Interviewer: How does a small protein hold a site made largely of hydrophobic side chains and strand backbone that needs hydrogen-bond partners? The target is 3-hydroxyacyl-CoA dehydrogenase type-2 from Colletotrichum, possibly a single domain of it.

Target sequence: MKIEGRTFIVTGGASGIGRGCVNMVILNGGNAAVIDTNSDLGASAATELGTSMKFLHCDINITQSVTNAIKAAVDWAKEAGKPIGGIITAAGIGHSCVARKLNLLDAERVPCSYEHIETVLNVNLRGTLDPIRQLLPHLASVSPEGRDGERVL

The starting 65-residue minibinder: SFLSLISVYWDENEGRIRTRVIIVGEKPEDAGLSPAEKRRKREREALRRFQAIIDELERRYRANQ

Predicted complex (target, then binder):
């Protein structure tokens, strides 16, 4: 993974492990397109990190919001002259902790229903995989001239 | 509870898209820590492994120049 001179998309990049990845990308000479729903943390991070970061508000559970954010990140990479190098999805499986949201009945030791499990999987896996799925055509279609011919040669 | 990092990137050395997955779970030795402390430890471990991937790929890139 070449970071210097490249733009990386980081989902969940406003805080936690995602913010750690953003910091590492920038320290290695890359740009970070931060996709997050927390606009306050996103704006704070953008102020701290300057022109090496762009905050893109996104509800990761809404495919059109993801489409808009990915397009904006790709456009920014072109404007900055730093081609897309990849995407980093910082997802905590703890986002799928059903017990915190749904008050599972531990006293009876009844496991979550399959309907519950399917809901959690659809929301969390889709939110992790959808940004990747939507970036892949842009990553594969980047012009060789835009990347100094490195990808096709 | 687990933390995951999925990196999908262009591999300059192989000329293709690659995927790397880091998964960090809770350790039994940390059972006495608060939930916040456990999360911070998992985050530090995940970032340490992410940095190791960056360093490995930089070494490979330089070796092929």
């Amino acid at each position: 993974m070449k970071i210097e001179g490249r733009t990386f998309i980081v989902t969940g990049g406003a805080s936690g492990i995602g913010r750690g990845c953003v910091n590492m990308v920038i320290l290695n000479g890359g740009n970070a397109a931060v996709i997050d729903t927390n606009s306050d943390l996103g704006a704070s991070a953008a102020t701290e990190l300057g022109t090496s970061m762009k905050f893109l508000h996104c509800d990761i559970n809404i495919t059109q919001s993801v489409t808009n954010a990915i397009k904006a990140a790709v456009d920014w990479a072109k404007e900055a002259g730093k081609p897309i190098g990849g995407i980093i999805t910082a997802a905590g499986i703890g986002h799928s902790c059903v017990a915190r949201k749904l008050n599972l009945l531990d006293a009876e030791r009844v496991p979550c229903s399959y309907e519950h499990i399917e809901t959690v999987l659809n929301v969390n896996l889709r939110g992790t995989l959808d940004p990747i799925r939507q970036l892949l055509p842009h990553l594969a279609s980047v012009s060789p001239e835009g990347r100094d011919g490195e990808r096709v040669l | 509870s687990f933390l995951s990092l999925i990196s999908v990137y262009w591999d300059e050395n192989e000329g293709r898209i690659r995927t790397r997955v880091i998964i960090v779970g809770e350790k039994p030795e940390d059972a006495g820590l608060s939930p916040a402390e456990k999360r911070r430890k998992r985050e530090r471990e995940a970032l340490r492994r992410f940095q190791a991937i960056i360093d490995e790929l930089e070494r490979r890139y330089r070796a092929n120049q």

Designer: The structures are predictions, and every change in binding comes from a computational model judging those interfaces, with nothing measured. The binder's first strand pairs with the target's backbone from G85 to A91, while its helix lies against target residues including C21 and M24.

Interviewer: Is the binder's I17D variant predicted to bind better, worse or the same as the starting baseline?

Designer: Worse. The binder's I17, on its second strand, rests against target L136 and L139. With aspartate, no reliable pose emerges, probably because a charge is costly to bury among leucines.

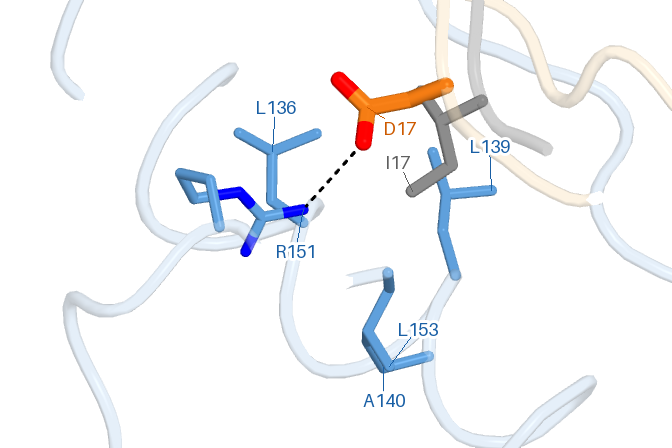
I17D near target L136 and L139, with the old side chain gray, the new one orange and target residues blue. Here and below, any dashes link polar atoms that lie close in one sampled model; the description keeps to bonds found in a majority of the models.

Interviewer: Would you expect E12M with I17L to loosen the hold?

Designer: Yes, the predicted hold loosens greatly. Methionine cannot make the salt bridge from the binder's loop residue E12 to target R6, and leucine reshapes position 17. The pose is uncertain, and either mutation could be responsible.

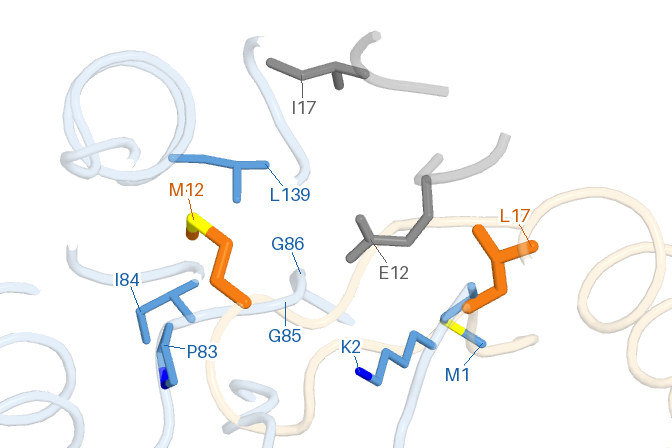
I17L and E12M overlaid on the earlier pose, near target M1, K2 and L139.

Interviewer: Any binding penalty from E12Y with Y61N?

Designer: Essentially none is predicted, and no bonus. Y12 trades the salt bridge for a hydrogen bond to target R6 and contact with K2. Helix position 61 goes from grazing K2 to hydrogen-bonding with target M1's backbone. The salt bridge seems replaceable.

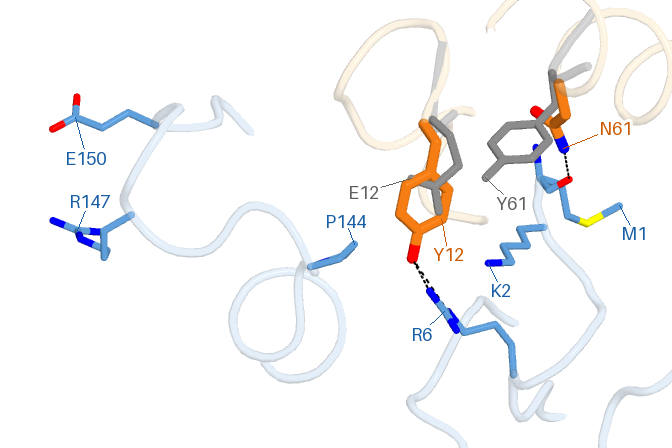
E12Y and Y61N with target M1, K2 and R6.

Interviewer: In the model, does L3I with I54S tighten or loosen the complex?

Designer: It loosens it. Strand position 3 makes only glancing contact either way. The helix's I54 sits against target I3, which serine hardly reaches, and binder E58 ends up near the like-charged target E4. Lost packing and repulsion may both contribute.

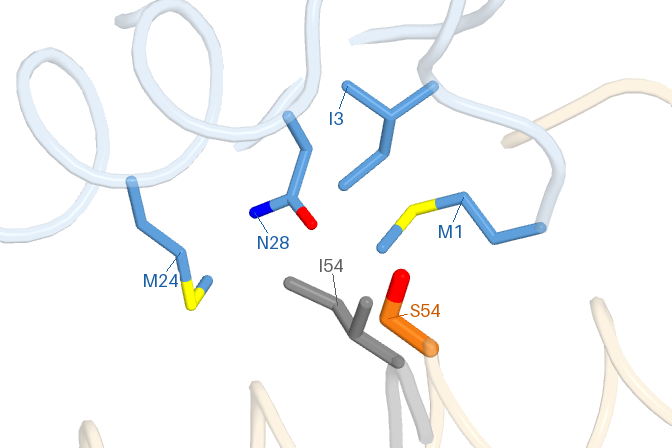
I54S with target M1, I3 and M24.

Interviewer: Is the L57I variant a poorer binder than the baseline?

Designer: No, it is predicted to be about equivalent. Both side chains reach from the helix to target M1, which apparently accepts either shape.

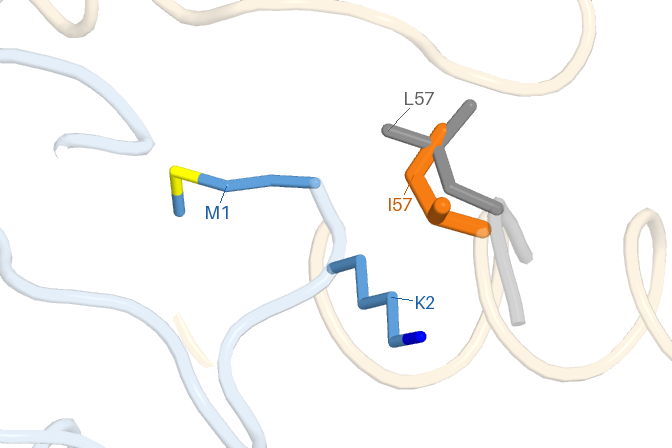
L57I with target M1 and K2.

Interviewer: Is A46E with I54Y better, worse or the same?

Designer: Far worse in the prediction, with no trustworthy pose. Binder A46 only brushes target I17, and I54 meets target I3. A new charge or a bulky ring might disrupt this helix face, but the effects aren't separable.

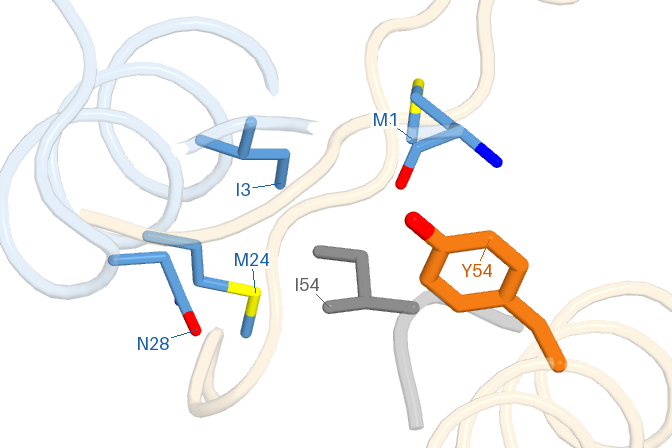
I54Y overlaid on the earlier pose, near target M1, I3 and M24.

Interviewer: Would you expect L5I with R42M to weaken the grip?

Designer: No, the modelled grip tightens, and this becomes the baseline. Strand residue L5 touches target I17, C21 and A90, whereas isoleucine touches just C21. Helix position 42 has no lasting contact either way, so the contacts don't explain the gain. Isoleucine's preference for strands might help, though neither mutation is isolated.

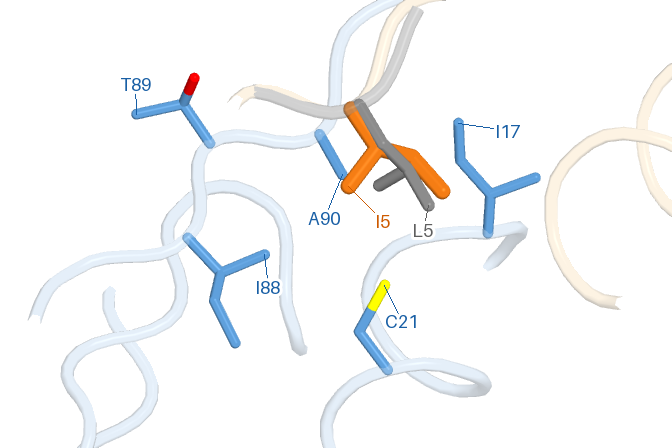
L5I with target I17, C21 and A90.

Interviewer: Any penalty from F2L with L47F?

Designer: Yes, a predicted penalty. Strand position 2 exchanges packing against target H95 for a backbone hydrogen bond with I93. On the helix, F47 keeps leucine's partners, target I17, G20 and M24, but binder E43 loses touch with target I17. The ring may crowd that patch, or the H95 contact may be missed.

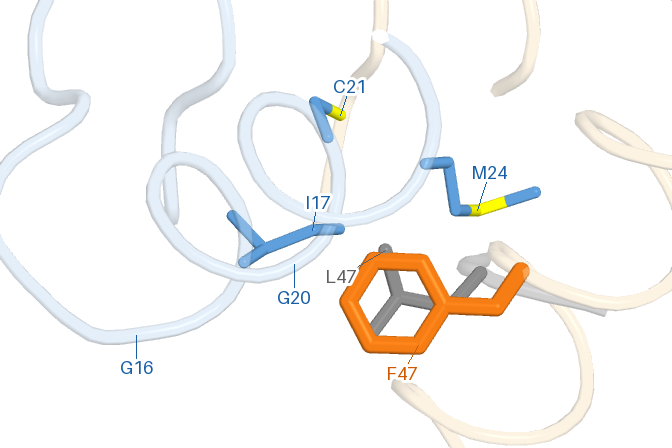
L47F with target I17, G20 and M24.

Interviewer: Does S4F with R39Y tighten or loosen the modelled complex?

Designer: It loosens it. F4 keeps the strand's backbone bond to target A91 and adds packing against A91 and I93. Helix position 39 shifts from skimming target G92 to skimming G16 and I17. These contacts offer no clear reason for the loss.

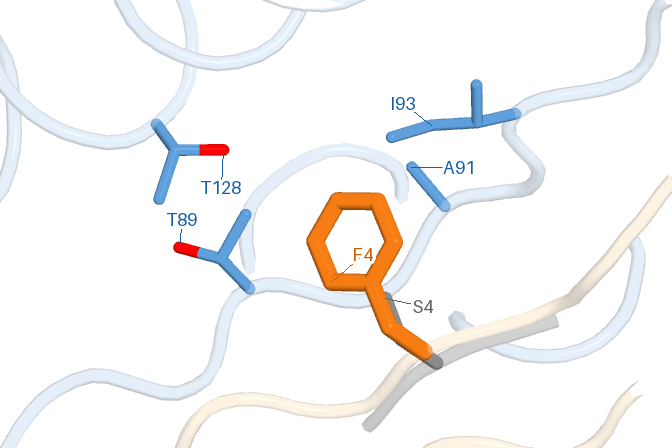
S4F with target A91 and I93.

Interviewer: Does R60A make a poorer binder?

Designer: No, a roughly equivalent one by prediction. Neither side chain at this helix position stays in contact with the target.

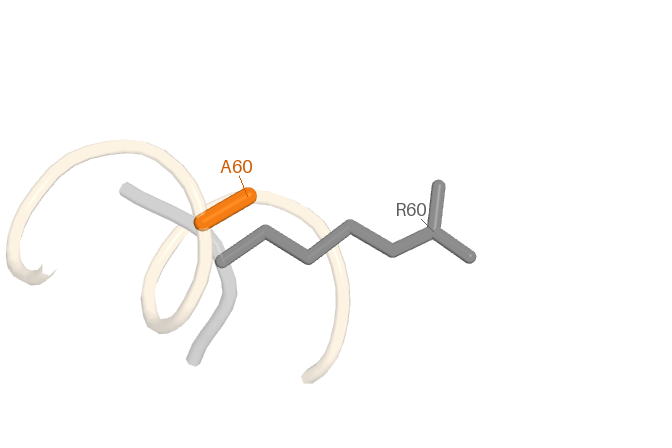
R60A, with no target residue close enough to draw.

Interviewer: Better, worse or the same for I5F with L47I?

Designer: Predicted binding is far worse, and the pose becomes unreliable. In the baseline, binder I5 meets target C21, and L47 covers target I17, G20 and M24. Adding a ring and moving a branch point could spoil the fit against that one target helix.

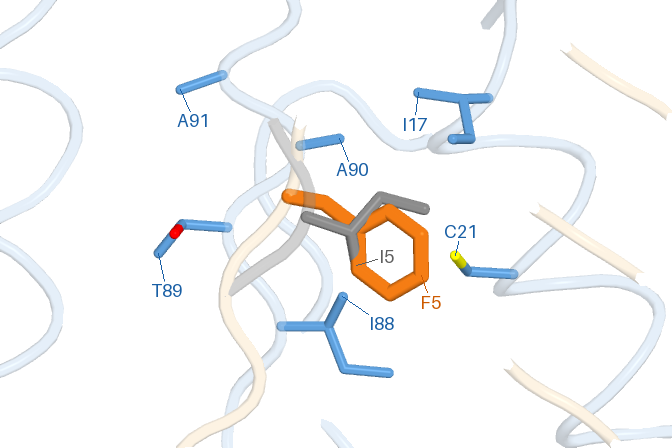
I5F with target I17, C21 and A90.

Interviewer: Would you expect S1N with V8F to loosen the hold?

Designer: Yes, the computed hold is much weaker. The binder's tip, previously just brushing target G94 and H95, gains hydrogen bonds to S96. Strand residue F8 retains valine's backbone bond to target I87 and contact with I132. The ring may be too bulky, though the contacts don't show it.

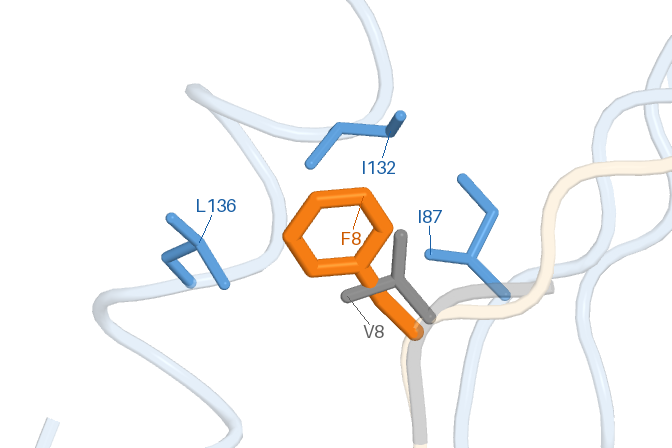
V8F with target I87, I132 and L136.

Interviewer: Any cost to E26P with Y61R?

Designer: No real cost or gain is predicted. Loop position 26 stays off the target. R61 gives up tyrosine's hydrogen bond and packing with target K2, while binder E12 picks up K2 contact, perhaps compensating.

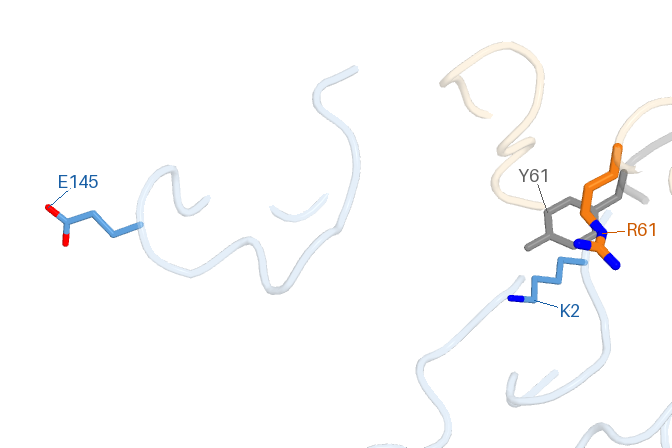
Y61R with target K2 and E145.

Interviewer: In the model, does Y9F tighten or loosen the complex?

Designer: It tightens it and joins the baseline. The strand's tyrosine touches target M1, while phenylalanine reaches target F8 too. The pose shifts, bringing binder D11 and R18 against M1 and taking binder I17 off target L136. Removing the hydroxyl plausibly lets the ring settle into nonpolar surroundings.

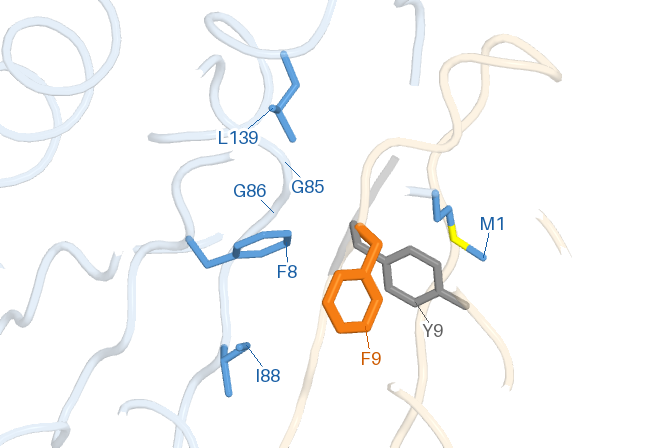
Y9F with target M1, F8 and I88.

Interviewer: Is S4V with S7M a poorer binder?

Designer: No, about equivalent in the model. V4 keeps the backbone bond to target A91 and adds I93 contact. Strand residue S7 scarcely reaches target I87 and I88, whereas methionine leans on M1. But binder F9 leaves target F8, and binder I6 loses a hydrogen bond to target T89, so the changes may cancel.

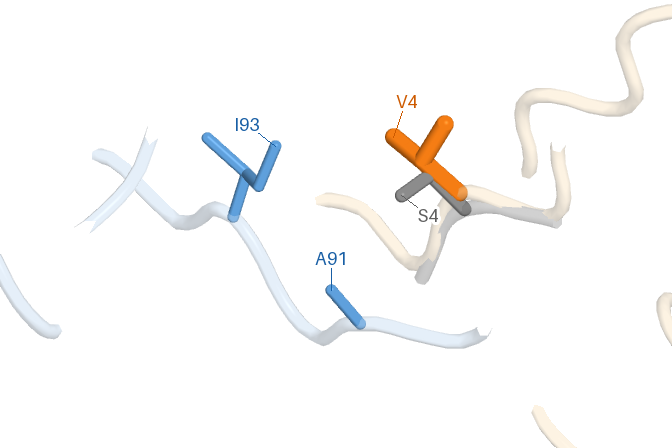
S4V with target A91 and I93.

Interviewer: Is I5L with L57D better, worse or the same?

Designer: Worse, by prediction. L5 adds target A90 to isoleucine's current partners, I17 and C21. D57 still touches target M1 and hydrogen-bonds to its backbone, but the pose moves and binder F9 loses target F8. Either the return to leucine or a charge beside methionine could be responsible.

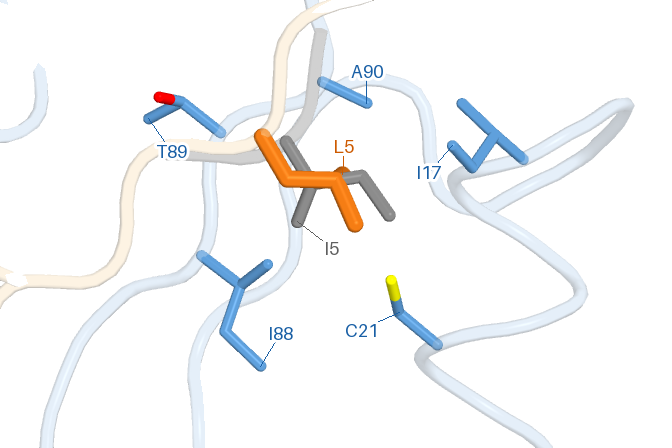
I5L with target I17, C21 and A90.

Interviewer: Would you expect F2R with S7F to loosen the hold?

Designer: No, the predicted hold tightens, so both are kept. R2 preserves the backbone bond to target I93 but loses phenylalanine's packing there. F7 lies against target M1, F8 and I88, which serine left largely untouched, while binder F9 gives up target F8. Filling that hydrophobic patch is a plausible cause, though F2R may contribute.

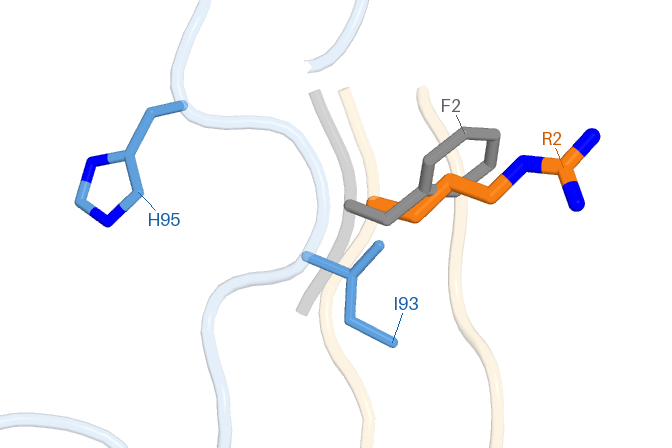
F2R with target I93 and H95.

Interviewer: Which design comes out best overall?

Designer: That one, carrying F2R, L5I, S7F, Y9F and R42M. It is predicted to bind far better than the start, with a confidently modelled interface.

Its sequence: SRLSIIFVFWDENEGRIRTRVIIVGEKPEDAGLSPAEKRRKMEREALRRFQAIIDELERRYRANQ

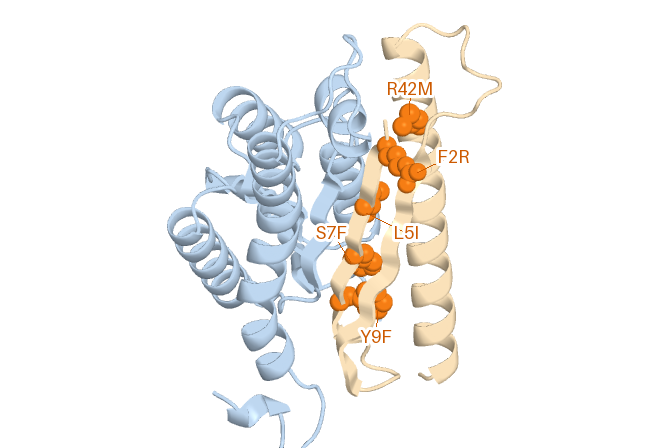
The final complex, with the target pale blue, the binder pale orange and side chains differing from the start as orange spheres.

Interviewer: So what does this target want from a binder?

Designer: The predictions favor a strand whose positions 2, 4, 6, 8 and 10 pair with the backbone of target I93, A91, T89, I87 and G85. Along it, they favor isoleucine at 5 against target C21, valine at 8 against I132, and phenylalanines at 7 and 9 around target M1, F8 and I88. The preference at 9 is the only one established by a lone mutation.

Elsewhere, they favor keeping binder I17 against target L136 and L139, L47 and F50 against C21 and M24, isoleucine at 54, and leucine or isoleucine at 57. Binder positions 26, 60 and 61 look tolerant.

Avoid aspartate at binder position 17. With less certainty, since these come in pairs, avoid rings at 4, 5, 8, 47 and 54, serine at 54, and acids at 46 and 57. Extra contacts alone don't ensure better predicted binding.